The target is a rhodanese domain-containing protein from leotiomyceta.

Target sequence: MATIGTLQRISAAKLSALLLAEQAAGTSSVAVVDVRDDDYLGGHIKGCINMPSRSLDATMPTLMRRLEGKKTVVFHCALSQQRGPSAALRYLRERDQSLASSTTTTTTTDSAEDSASAEPQTVYVLDRGFVGWQEKYGEDERLTEGYSKELWKDGYWM

Starting minibinder sequence: SPLNTGKWIFNQTVPVLQRKSSDPKKLKYLNVIKSLSEKEKEKALKVLIDFAKNQIPYKETAENFAEKIAKLKGVKDLEELKEVIIDVFKDIF

Every structure and every effect on binding described here is predicted by computation, and none has been measured.

## Mutant 1: positions 19 and 45

The first mutant changes the binder's R to K at position 19 and L to P at position 45. Versus the template, meaning the best design so far and for now the starting one, it is probably a far weaker binder.

In the template, R19 on helix 1 forms a salt bridge with target D38, close to the like charge of target R54, while L45 on helix 3 rests against target W157. The mutant cannot be placed reliably on the target, so its contacts are unknown. Proline may disrupt helix 3, and lysine has a shorter reach than arginine, but the two effects cannot be separated.

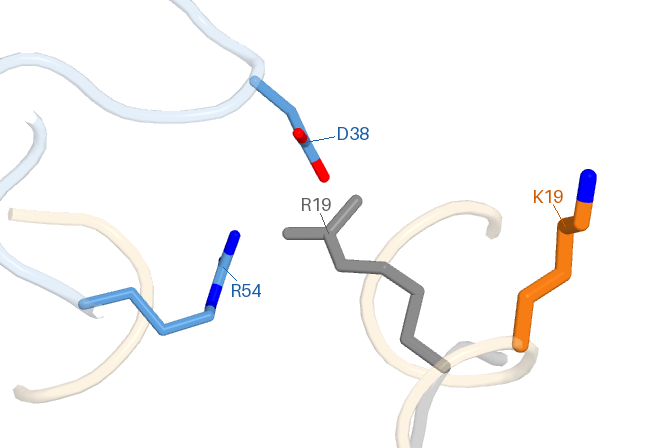
R to K at position 19 near target D38 and R54, with the mutant overlaid on the template's pose, the old side chain in gray, the new one in orange and target residues in blue. Here and below, any dashes link polar atoms that lie close in one sampled model; some don't hold up in repeat predictions, and the text doesn't count them.

## Mutant 2: positions 4 and 45

N to D at position 4 with L to F at position 45, against the template: much weaker predicted binding.

Binder N4 lies against target K153 and hydrogen bonds to its backbone. Aspartate lacks asparagine's donor group, and phenylalanine may be too bulky for the place beside target W157. Either could explain the loss, though the mutant yields no dependable complex in which to check.

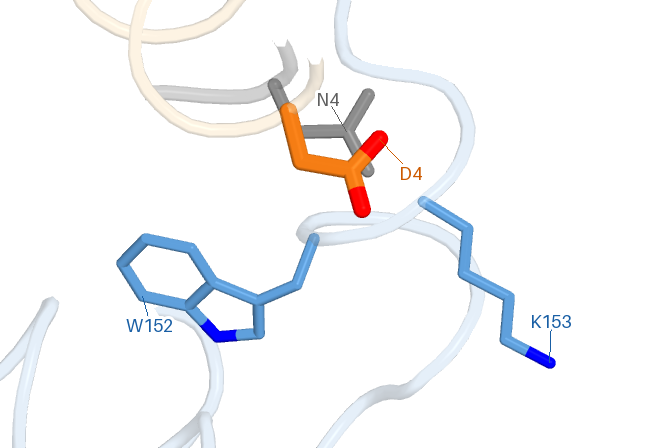
N to D at position 4, beside target W152 and K153.

## Mutant 3: positions 56 and 90

With I to Y at position 56 and K to D at position 90, the modelled interaction is severely undermined.

The binder's loop residue I56 makes a backbone hydrogen bond to target Q81, and K90 on helix 5 only grazes target Q82 and R83. One mutation adds a large ring and the other reverses a charge. How the mutant would sit is uncertain, and the old contacts do not explain so large a drop.

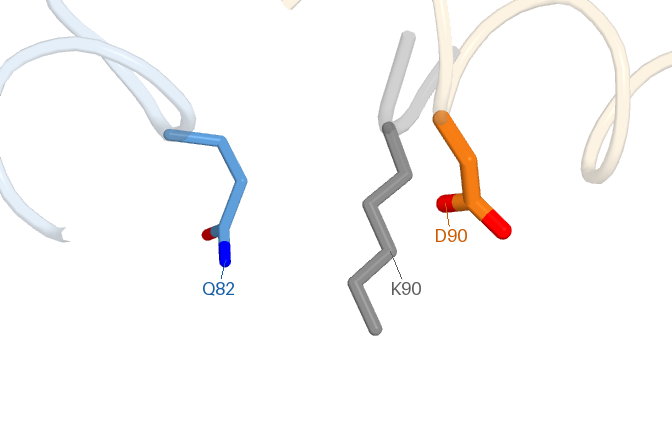
K to D at position 90, near target Q82.

## Mutant 4: position 8

Here W to F at position 8 sharply lowers predicted binding.

From helix 1, W8 nestles among target D39, A78, L79, V131 and W152. With phenylalanine, no convincing bound arrangement emerges. Because the mutation comes alone, the loss belongs to it: in this template, the smaller ring perhaps covers too little of the patch to hold the helix in place.

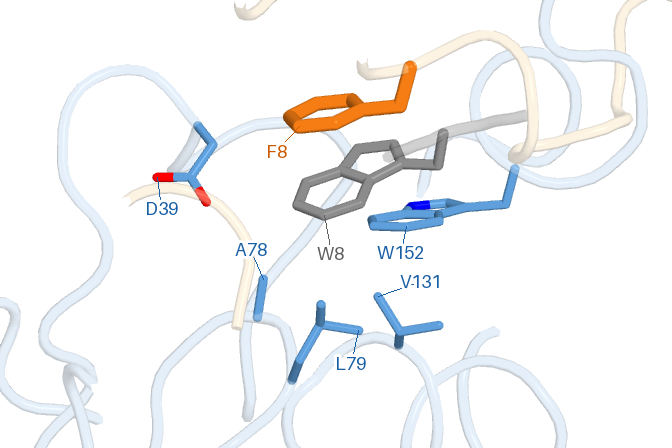
W to F at position 8, overlaid on the template's pose among target D39, A78, L79, V131 and W152.

## Mutant 5: positions 5 and 92

If the binder takes on T to I at position 5 and I to A at position 92, its engagement with the target is expected to be badly impaired.

T5 on helix 1 touches target V131, and I92 on helix 5 makes a backbone hydrogen bond to target R83. Isoleucine removes the hydroxyl at position 5, while alanine strips away bulk that may support the end of helix 5. The mutant has no trustworthy placement, so both explanations remain guesses.

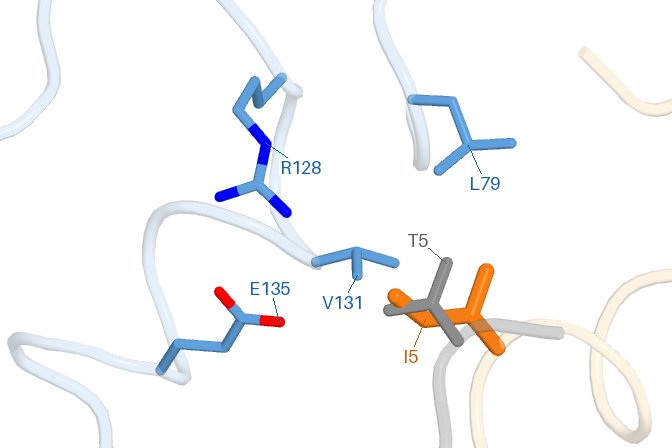
T to I at position 5, with target L79, R128, V131 and E135.

## Mutant 6: positions 5 and 11

T to N at position 5 with N to F at position 11 is a large predicted regression from the template.

Besides altering the contact with target V131, this mutant replaces N11 on helix 1, which leans on target Y156 and hydrogen bonds to its backbone. A phenylalanine side chain cannot make that bond. This is a plausible cost, but the new contacts are unresolved and position 5 may matter as much.

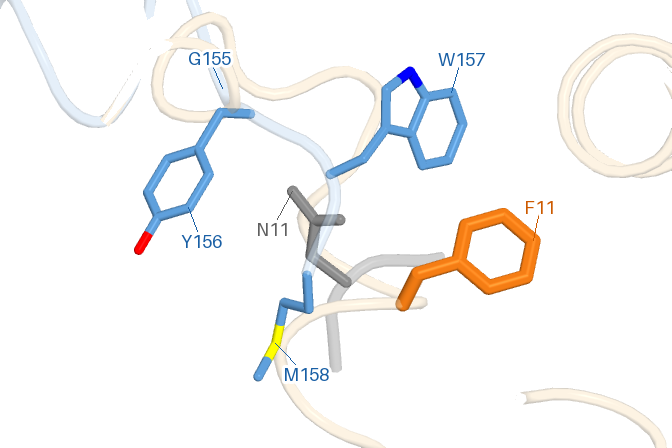
N to F at position 11, overlaid on the template's pose beside target G155, Y156, W157 and M158.

## Mutant 7: positions 5 and 19

Compared with the template, the mutant with T to K at position 5 and R to K at position 19 is predicted to be much the weaker binder.

A long, charged side chain replaces threonine next to the target's nonpolar V131, and the arginine that pairs with target D38 is again exchanged. No reliable complex results. Both mutants containing K19 fare poorly, but each has a second mutation that could be responsible.

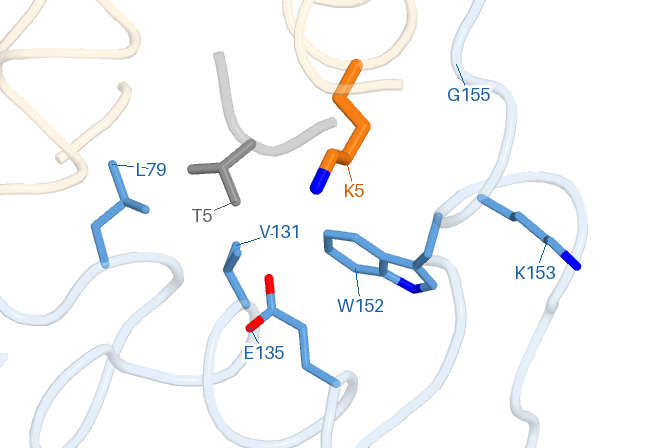
T to K at position 5, overlaid on the template's pose near target L79, V131, E135 and W152.

## Mutant 8: positions 12 and 56

Q to R at position 12 with I to P at position 56, against the template: stronger predicted binding.

Q12 on helix 1 makes only glancing contact with target D39, whereas R12 lies along D39 and forms a salt bridge with target D38. A long, positive side chain suits this acidic loop. P56 gives up the backbone hydrogen bond to target Q81, although it may stiffen the binder's loop. The salt bridge is the more visible explanation, but neither mutation is tested alone. Both are carried into the new template.

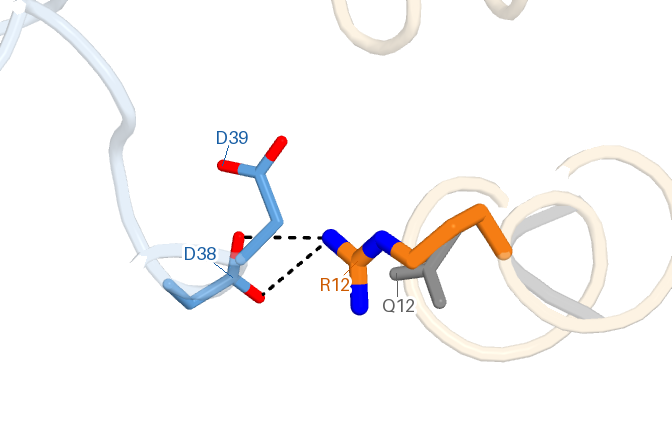
Q to R at position 12, with target D38 and D39.

## Mutant 9: positions 52 and 93

Due to A to K at position 52 and F to I at position 93, the computed interaction is greatly weakened.

A52 on helix 3 sits at the edge of target R128, so lysine could bring like charges together. The binder's last residue, F93, presses against target L79 and Q81 and pairs its backbone with those of Q81 and Q82. A β-branched isoleucine may fit there less well. The mutant's position is too uncertain to test either idea.

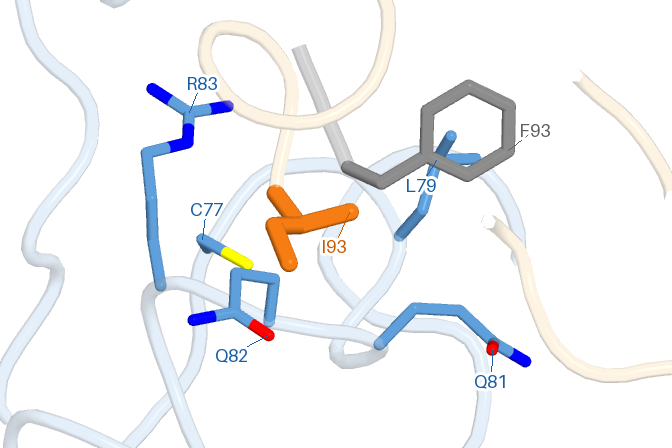
F to I at position 93, overlaid on the template's pose near target L79, Q81, Q82 and R83.

## Mutant 10: positions 5 and 38

Here the binder's T to Y at position 5 and E to K at position 38 lower predicted binding by a wide margin.

Y5 keeps the contact with target V131 and also reaches target L79. On helix 3, binder E38 brushes target W157, while K38 has no lasting partner on the target. These small differences do not account for the drop, and they show that an added contact need not mean a better design.

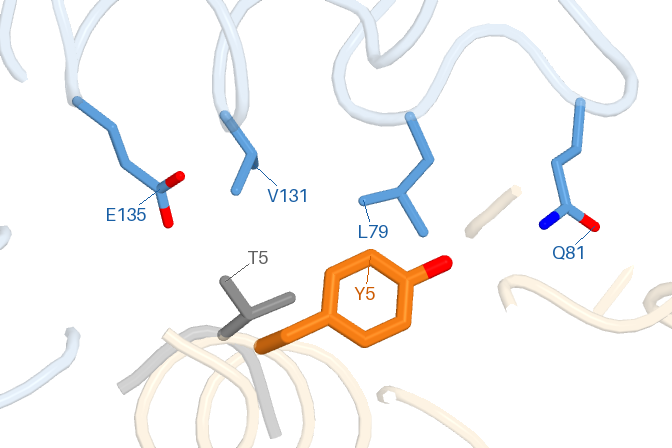
T to Y at position 5, with target L79, Q81, V131 and E135.

## Mutant 11: positions 5 and 7

If the binder adopts T to W at position 5 and K to H at position 7, its hold on the target is predicted to be heavily impaired.

W5 reaches target A78 and Y156 as well as V131, but the binder shifts. H7 loses the contacts that K7 makes with target G155 and W157. Binder W8 leaves target A78 and L79, S1 loses its backbone hydrogen bond to target E135, and R12 approaches the like charge of target R54.

New contacts from binder N4 to target W157 and from binder Q55 to target L79 evidently do not compensate. The large ring at position 5 may be crowding W8 out of its site.

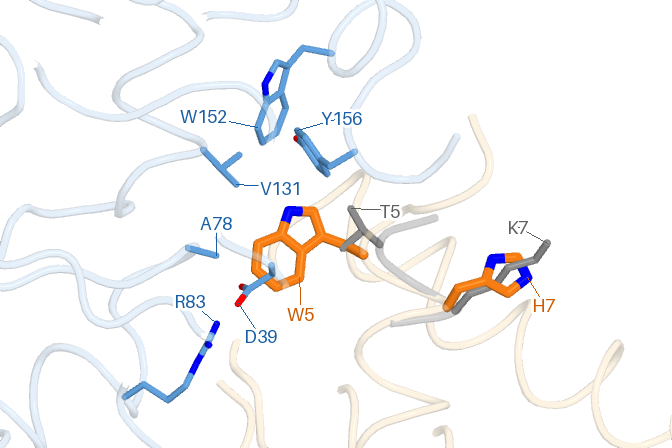
T to W at position 5 and K to H at position 7, with the template overlaid on the new pose near target A78, V131, W152 and Y156.

## Mutant 12: position 8

W to F at position 8, now made in the template carrying R12 and P56, is a predicted improvement.

F8 retains tryptophan's contacts with target A78, L79, V131 and W152, adds Y156, and forms a hydrogen bond between its backbone and that of target G155. Binder R12 also gains contact with Y156. In exchange, binder K7 and F10 let go of target W157, and N11 loses its bond to the Y156 backbone.

The same mutation fares very poorly in mutant 4, so its effect depends on the template. One possible reason is that W8 originally covers target D39, a job that R12 has since taken over, leaving a site that a smaller ring can fill. F8 joins the template.

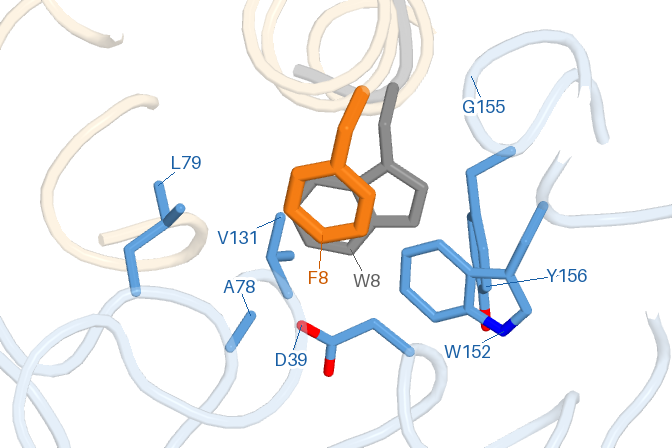
W to F at position 8, among target D39, A78, L79, V131, W152, G155 and Y156.

## Mutant 13: positions 18 and 92

Versus the template, the mutant with Q to E at position 18 and I to V at position 92 is predicted to bind about equally well.

Position 18 on helix 1 makes no consistent contact with the target as either residue. V92 keeps the hydrogen bond to target R83, as is reasonable for a bond made through the binder's backbone. The template stays as it is.

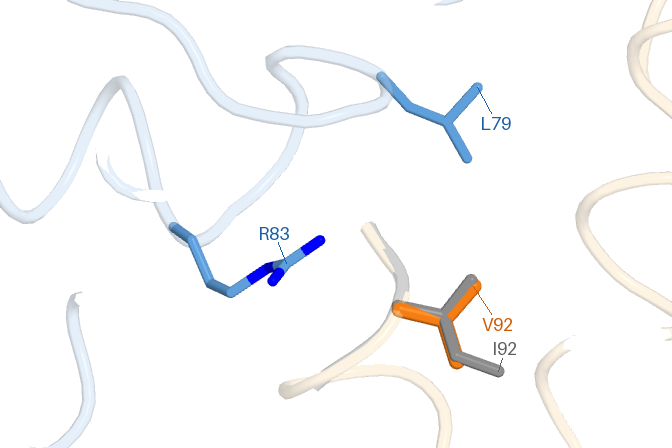
I to V at position 92, near target L79 and R83.

## Mutant 14: positions 15 and 92

P to K at position 15 with I to V at position 92, against the template: stronger modelled binding.

P15 hardly reaches target M158, whereas K15 settles against it. Lysine's long hydrocarbon stem suits methionine, and removing a proline may also steady helix 1. V92 again keeps the bond to target R83. Elsewhere, binder Y58 gains a hydrogen bond to target Q82, and R19 stops resting against target R54.

Since V92 is also present in the neutral mutant 13, K15 is the likelier source of the gain, though it is never tested alone. Both mutations enter the template.

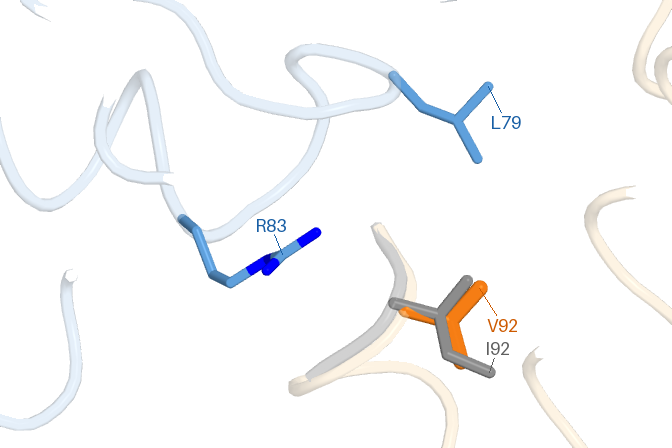
I to V at position 92 in this mutant, with target L79 and R83.

## Mutant 15: position 93

Due to F to H at position 93, the predicted interaction is weakened.

H93 preserves the contacts with target L79 and Q81 and the backbone pairing with Q81 and Q82, so no lost contact explains the result. A smaller, more polar ring is presumably a poorer partner for leucine. The template keeps F93.

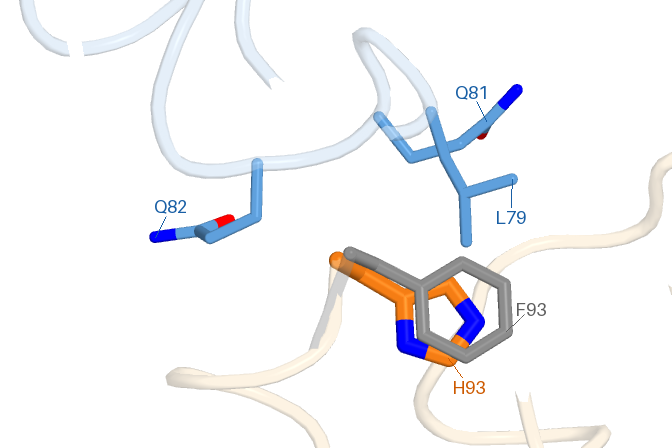
F to H at position 93, with target L79, Q81 and Q82.

## Mutant 16: position 9

Here I to L at position 9 lowers computed binding steeply.

Both residues touch target L79 from helix 1, but the surroundings change. Binder F8 loses contact with L79, N11 loses a hydrogen bond to the backbone of target G155, and Q55 loses one to target Q81. Binder P56 and Y58 gain backbone hydrogen bonds to Q81, apparently without making up the difference. Isoleucine's branching may be what holds L79 in a favorable fit with the neighboring side chains.

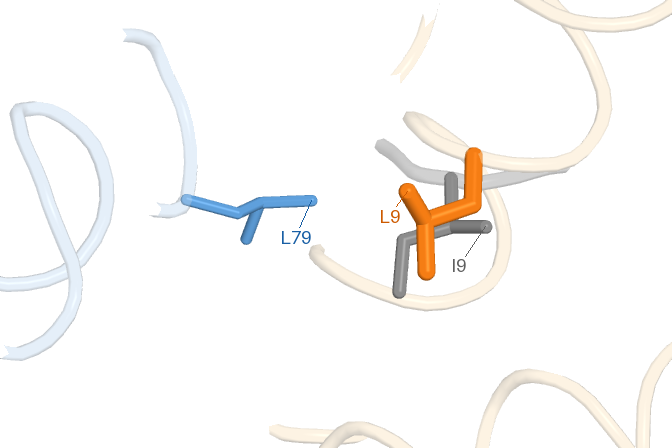
I to L at position 9, beside target L79.

## The resulting design

The best design overall is mutant 14, which is predicted to bind far better than the start and has a confidently modelled interface. It carries W to F at position 8, Q to R at position 12, P to K at position 15, I to P at position 56 and I to V at position 92.

Final sequence: SPLNTGKFIFNRTVKVLQRKSSDPKKLKYLNVIKSLSEKEKEKALKVLIDFAKNQPPYKETAENFAEKIAKLKGVKDLEELKEVIIDVFKDVF

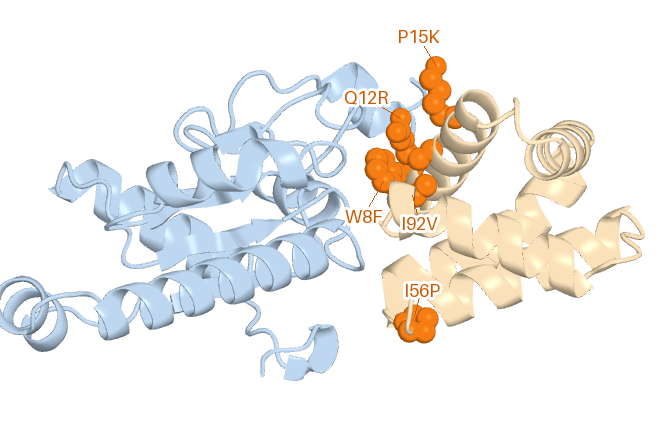
The whole final complex, with the target in pale blue, the binder in pale orange and the side chains that differ from the start as orange spheres.

## What the target wants from a binder

The predictions favor a closely fitted nonpolar face on helix 1, with F8 among target A78, L79, V131, W152 and Y156, and isoleucine at position 9 against L79. Phenylalanine beats tryptophan at position 8 only in the template containing R12 and P56. Small polar residues border this face: T5 touches target V131 and hydrogen bonds to E135, while N4 and N11 bond to the target backbone at K153 and G155. Further along, long positive side chains are favored, with R12 and R19 pairing with target D38 and K15 lying against target M158.

The other main site is the target stretch from L79 to R83. Binder F51, Y58 and F93 bring aromatic rings to it, Q55 hydrogen bonds to Q81, and positions 91 to 93 attach through their backbone, with either isoleucine or valine acceptable at 92.

The predictions argue against leucine at position 9 and a polar ring at 93. They also suggest caution in replacing T5 or L45, since every mutant that does so fares far worse, although always alongside another mutation.